# Substitutions in a minibinder against a glyoxalase family protein

The target was a glyoxalase/bleomycin resistance/extradiol dioxygenase family protein from Pseudomonadota.

Target sequence: MQQTQPMECGIPVTDLDAMLDFYCSVLGCKESRRADIPAQLSNQLAVAPDGYVNVWLETPGGEIIKLMQPPAAPQPHQAGQHLATRGGIGYLTFYCSDLHDTLAAAEAKGATLRSDRTLIDPERPLRLCFFADPEGNIIELVEVG

Starting binder sequence: DEDAEPNSPGDRALLRMMKKYGFKESQQEWIAKDARKNEAARKRARRLAEAMAESGDDDPELLTSLFIATLTAIFGF

Modelled complex:
């Protein structure tokens, strides 16, 4: 395989507006493109039976995340107590310089902390946490710096 | 490059396929604009136009393949 540009991630969503607000205001993403993908094409590609809205987000690091809203709400992503007990794509990692402020903003916008809060106390040396976004997708935050 | 201009044969062919598929007009406009700026997209759109001229709608799989190939020069789904 001779890869020609960075990989991208696609995330089906139920509430596009809420998820856009979360990824843009909490994780610093920016919308770069948007299109309504017609049903004929989305079927031919085996992506969605009835079309979908596709929003391309650029992360602060320059990666692309696509939020995908089909007309019929997708089944929610539901990880068990431990994310590795279910197969599939598990989580995304974001590196930041302000973990505690970012986590507080995330929780204010509907994220749910999954890792043990006592381990990320400001006086503890650990600068890493896992949370679920508003629709249950798992994000790892790692503070570097 | 003539393929980079509006209303080239490739530009018209791409717009026709987007209309046939049901893209909204505003999306047709930005997609066509981005396709004109992209060398690979221009080449694929020209081949789409040539296939339409040779066969009309008699080979829908070829037209679909060339249409999707033109779009994927601009973005992934």
């Amino acid at each position: 395989m001779q890869q020609t540009q960075p990989m991208e991630c696609g995330i089906p969503v139920t509430d596009l507006d809420a998820m856009l607000d979360f990824y843009c205001s909490v994780l610093g993403c920016k919308e770069s493109r948007r299109a309504d993908i017609p049903a004929q094409l989305s079927n031919q590609l085996a992506v969605a039976p009835d079309g979908y809205v596709n929003v391309w987000l650029e992360t602060p690091g320059g990666e692309i995340i696509k939020l995908m809203q089909p007309p019929a709400a997708p089944q929610p992503h539901q990880a068990g107590q431990h994310l590795a007990t279910r197969g599939g794509i598990g989580y995304l990692t974001f590196y930041c310089s302000d973990l505690h402020d970012t986590l507080a903003a995330a929780e204010a916008k509907g994220a749910t902390l999954r890792s043990d809060r006592t381990l990320i106390d400001p006086e503890r040396p650990l600068r890493l946490c896992f949370f679920a976004d508003p629709e249950g997708n798992i994000i790892e935050l790692v503070e570097v710096g | 490059d003539e393929d980079a201009e509006p209303n080239s044969p490739g530009d018209r062919a791409l717009l026709r396929m987007m209309k046939k598929y049901g893209f909204k007009e505003s999306q047709q406009e930005w997609i066509a604009k981005d396709a004109r700026k992209n060398e690979a997209a221009r080449k694929r759109a020209r081949r789409l136009a040539e296939a339409m001229a040779e066969s009309g709608d008699d080979d829908p799989e070829l037209l679909t393949s060339l249409f999707i190939a033109t779009l994927t020069a601009i973005f992934g789904f």

All structures and effects on binding were computed, and none was tested experimentally.

## T to Q at position 64

Predicted binding held with T to Q at position 64, in binder helix 4. T64 had only grazed target Q44, whereas the longer glutamine hydrogen-bonded to it. Binder Y21 lost its own bond to Q44, however, which may have cancelled the gain. The starting sequence remained the working design.

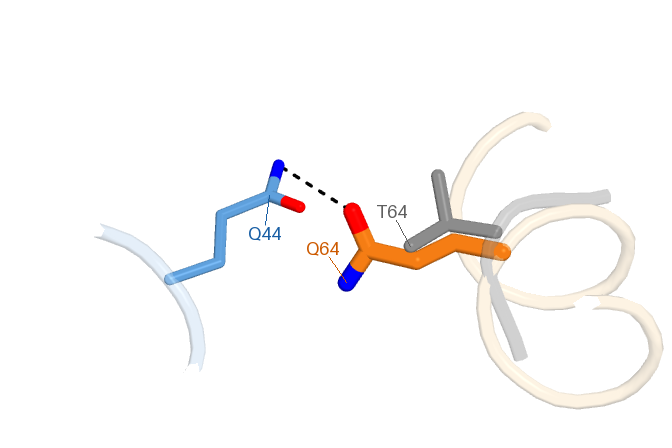
T to Q at position 64 beside target Q44, with the old side chain gray, the new one orange and target residues blue. Here and below, any dashes link polar atoms that lie close in one sampled model; the text follows the consensus of the predictions, so the two can differ.

## Q to T at position 27 and F to M at position 75

The variant bearing both substitutions was predicted to bind better and became the working design. In helix 2, Q27 had packed against target strand residues A35 and D36, while threonine touched only A35. In the C-terminal loop, flexible methionine replaced phenylalanine against target W56. The contacts did not explain the gain, and neither substitution was isolated.

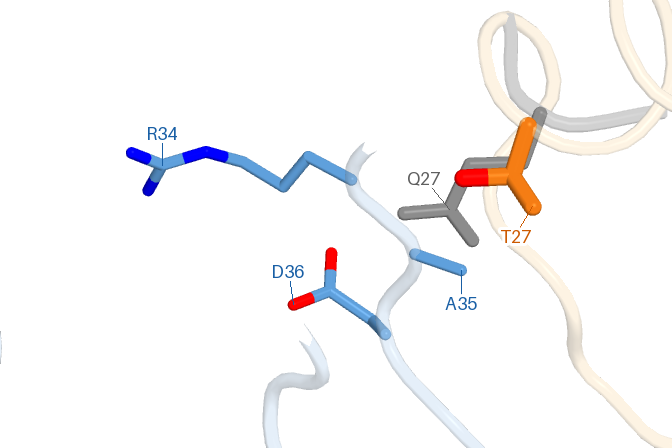
Q to T at position 27, with target R34, A35 and D36.

## D to Y at position 34

Relative to the working design, D to Y at position 34 gave a poorer predicted binder and was discarded. This helix 2 aspartate had formed a salt bridge with target R33. Tyrosine packed against the arginine, but apparently could not compensate for the lost charge pairing.

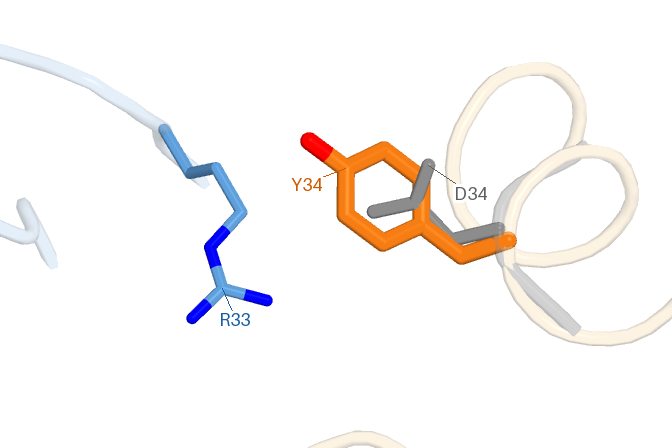
D to Y at position 34, with target R33.

## T to N at position 64 and G to Y at position 76

After these substitutions, predicted affinity fell sharply, and the pair was rejected. T64 had lightly touched target Q44, and loop residue G76 had skimmed target N54, W56 and K66. The variant could not be placed reliably on the target. Tyrosine may have crowded the loop, although asparagine could also have contributed.

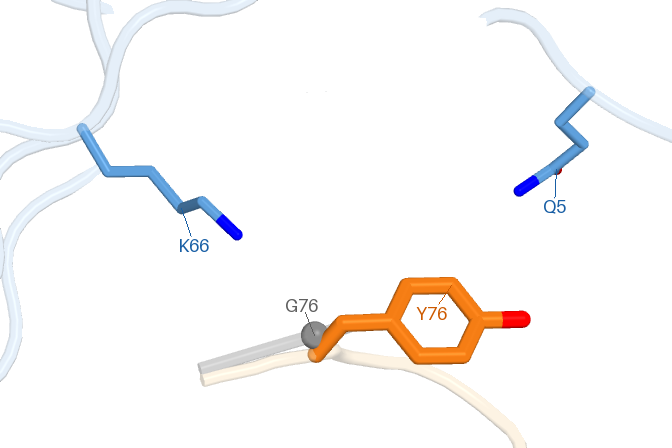
G to Y at position 76, with target Q5 and K66.

## F to Y at position 77

F to Y at position 77, the binder's C terminus, was expected to weaken binding and was not kept. Phenylalanine had packed against target I37, L41 and L45, with a backbone hydrogen bond to target Y52. Tyrosine added a backbone bond to N54 but lost I37, suggesting that its hydroxyl suited this hydrophobic patch poorly.

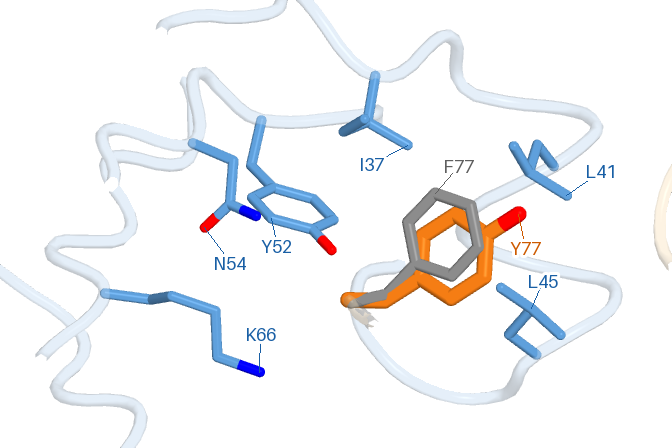
F to Y at position 77, with target I37, L41, L45, Y52, N54 and K66.

## T to K at position 64 and M to W at position 75

Modeled binding worsened greatly with this pair, which was dropped. Lysine introduced a charge where threonine had brushed target Q44, and tryptophan added rigid bulk where methionine had rested on target W56. No dependable binding mode emerged, and either substitution could have been responsible.

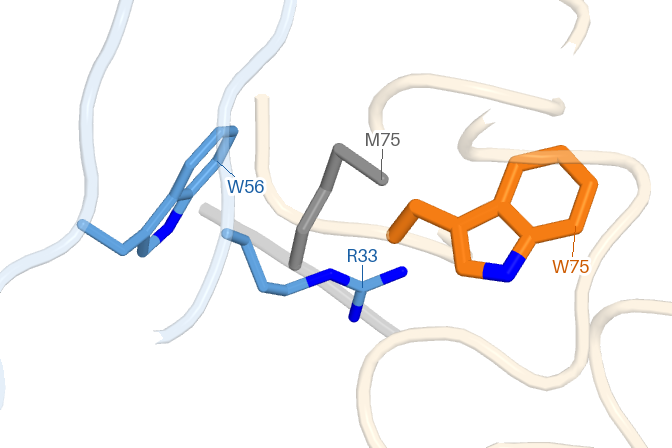
M to W at position 75, with target R33 and W56.

## T to V at position 27

The variant bearing T to V at position 27 was predicted to bind less well and was set aside. Valine, similar in shape but lacking the hydroxyl, still packed against target A35. However, binder W30 lost its packing and hydrogen bond with target R34, and the backbone of binder I74 lost its bond to target R33. Polarity here may have helped seat the binder along the strand.

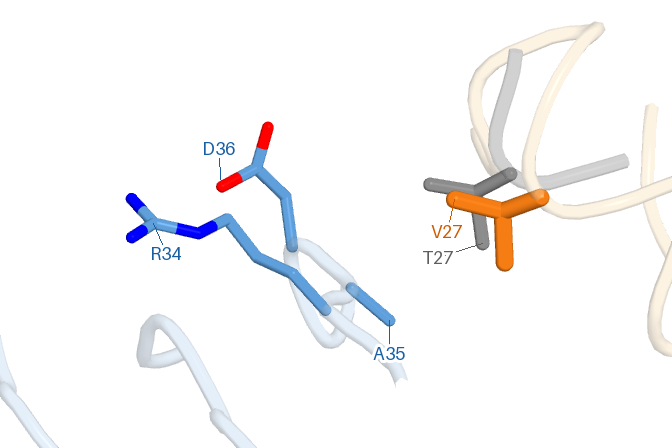
T to V at position 27, with target R34, A35 and D36.

## F to R at position 23 and F to L at position 77

Relative to the working design, this pair produced a far poorer predicted binder with no reliable placement, and was rejected. Loop residue F23 had covered target P38 and L41, adjoining the patch occupied by F77. Replacing these rings with a charged and a smaller side chain probably undermined hydrophobic packing, although their separate effects were unresolved.

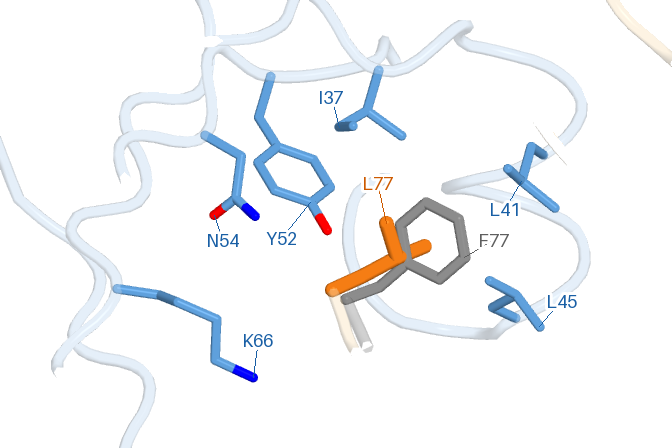
F to L at position 77, with target I37, L41, L45, Y52, N54 and K66.

## D to N at position 34 and F to W at position 77

After these substitutions, the variant showed a large loss in computed affinity and was discarded. Asparagine removed the charge that had paired with target R33, while tryptophan enlarged the ring that had lain against target I37, L41 and L45. The modeled complex was too uncertain to assign new contacts.

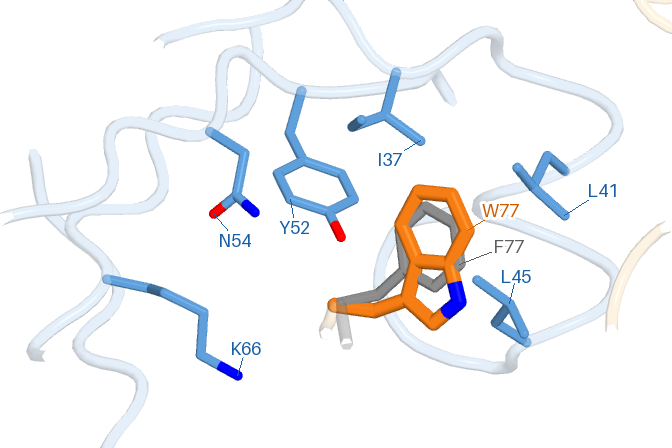
F to W at position 77, with target I37, L41, L45, Y52, N54 and K66.

## T to L at position 27

T to L at position 27 was expected to weaken binding severely and was not retained. Threonine had sat against target A35, whereas the leucine variant had no trustworthy placement. Together with valine, this suggested that nonpolar side chains were unsuitable here, with extra bulk perhaps compounding the problem.

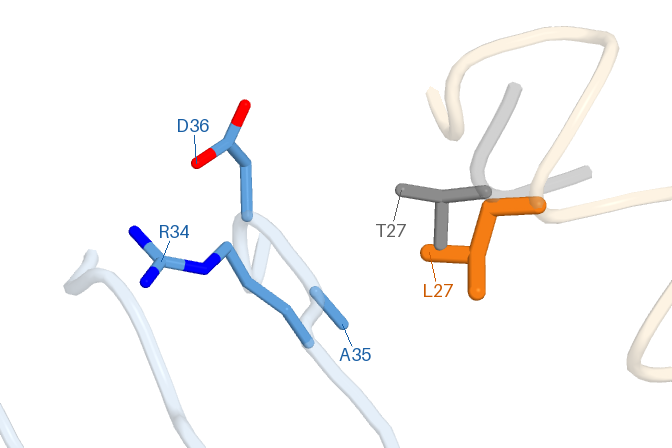
T to L at position 27, with target R34, A35 and D36.

## T to D at position 27

Predicted binding improved with T to D at position 27, and this variant became the working design. Aspartate preserved the packing against target A35 and added a hydrogen bond to the backbone of target D36. That bond apparently outweighed repulsion from the nearby D36 carboxylate, whose charge may have been tempered by its salt bridge with binder K24.

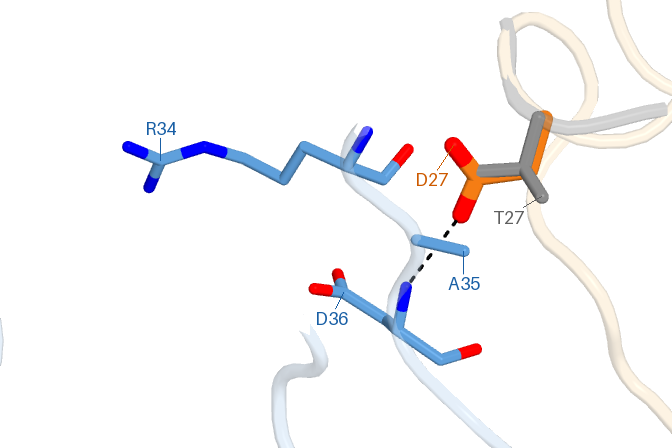
T to D at position 27, with target R34, A35 and D36.

## G to P at position 76

The variant bearing G to P at position 76 was predicted to bind more weakly and was dropped. Glycine had made only glancing contact with target E8, N54, W56 and K66. Proline gained a backbone hydrogen bond to W56, but binder F77 lost its bond to target Y52. The proline ring may have constrained the terminus unfavorably.

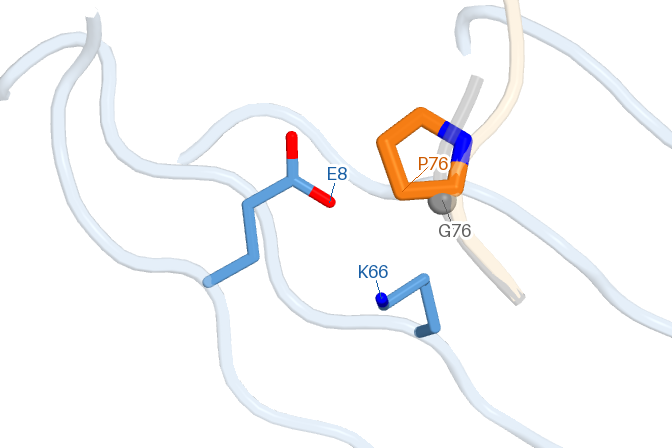
G to P at position 76, with target E8 and K66.

## Y to W at position 21 and F to W at position 77

Relative to the working design, these substitutions gave a poorer predicted binder and were rejected. In helix 1, W21 still packed against target Q40, L41 and Q44 but lost tyrosine's hydrogen bond to Q44. W77 reproduced the phenylalanine contacts, while binder I68 lost target L45. The missing bond or crowding by the larger rings could have accounted for the decline.

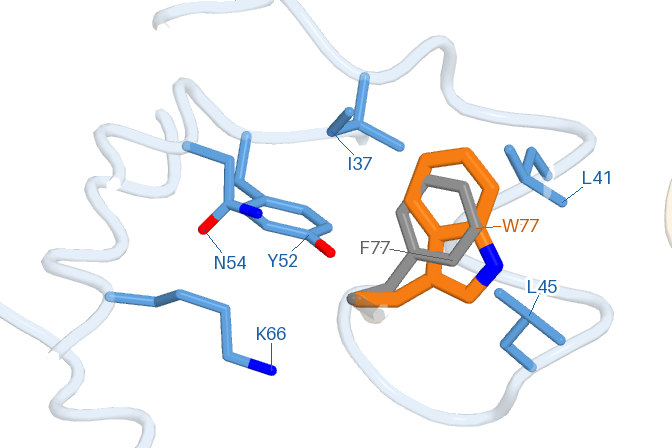
F to W at position 77, with target I37, L41, L45, Y52, N54 and K66.

## F to W at position 23 and D to N at position 27

After these substitutions, modeled affinity declined, and neither was kept. W23 added target I37 to the existing P38 and L41 contacts. N27 stayed against target A35 and removed the like-charge pairing with target D36, but lost the bond to its backbone. That loss was a plausible cause, although tryptophan could not be excluded.

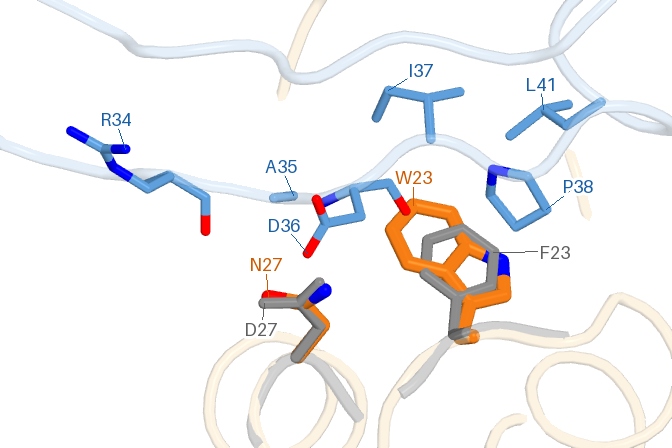
F to W at position 23 and D to N at position 27, with target R34, A35, D36, I37, P38 and L41.

## T to Q at position 64, with D27 and M75 present

In this background, T to Q at position 64 was expected to strengthen binding and entered the working design. Glutamine again turned a marginal contact with target Q44 into a hydrogen bond. Binder I68 lost its packing against target L45, but Y21 now kept its bond to Q44, which may explain the difference from the earlier neutral result.

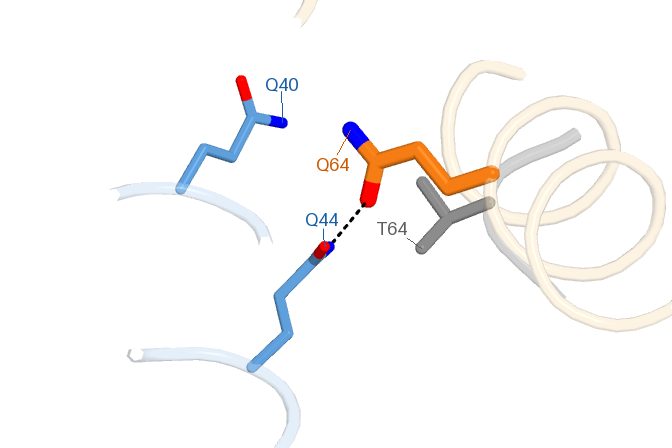
T to Q at position 64, with target Q40 and Q44.

## K to N at position 20 and G to A at position 76

Predicted binding improved with this pair, and both were carried forward. In helix 1, N20 only grazed target Q40, as lysine had. Unlike glycine, A76 formed a backbone hydrogen bond to target W56, and unlike proline it preserved the bond from binder F77 to target Y52. A small side chain may have steadied the loop, but neither substitution was tested alone.

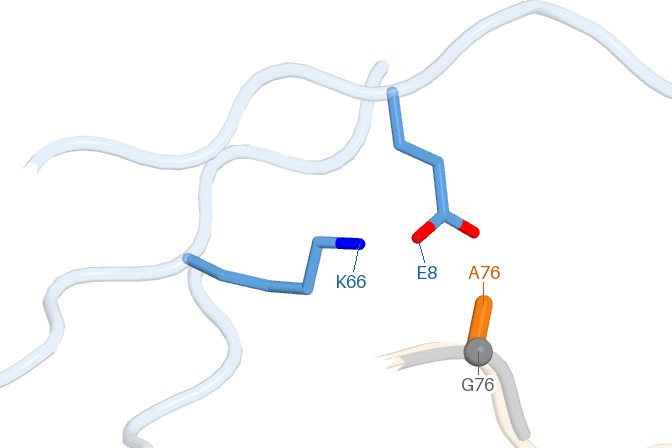
G to A at position 76, with target E8 and K66.

## Final design and target preferences

The best design carried N20, D27, Q64, M75 and A76. It was predicted to bind far better than the starting design, with a confidently modeled interface.

Final binder sequence: DEDAEPNSPGDRALLRMMKNYGFKESDQEWIAKDARKNEAARKRARRLAEAMAESGDDDPELLQSLFIATLTAIMAF

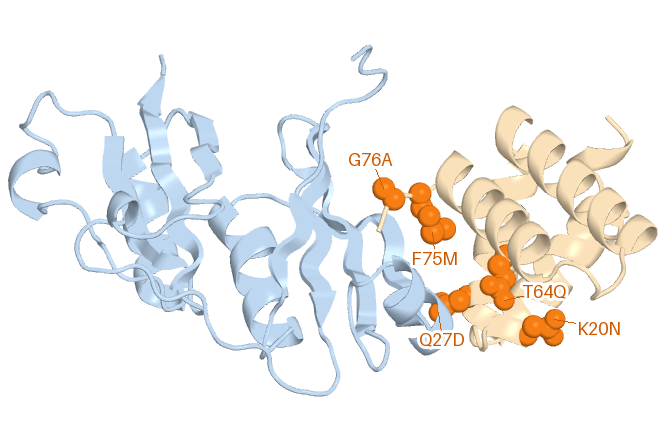
The final complex, with the target pale blue, the binder pale orange and side chains differing from the start as orange spheres.

The predictions favored hydrophobic coverage of target I37, P38, L41 and L45, supplied by binder F23, I68 and F77. Beside this patch, they favored polar partners for target Q44, with Y21 and Q64 bonding to it together.

Along the target strand, aspartates were preferred at binder position 27, to engage the D36 backbone, and at position 34, to pair with R33. Binder K24, W30 and I74 also contacted this strand but were never varied. Near target W56, methionine at binder position 75 and alanine at 76 were favored, though each arrived with another substitution.

The predictions argued against nonpolar residues at binder position 27, loss of the charge at 34, proline at 76 and tyrosine at 77. Every variant that introduced tryptophan or tyrosine was predicted to bind worse, although most carried a second substitution.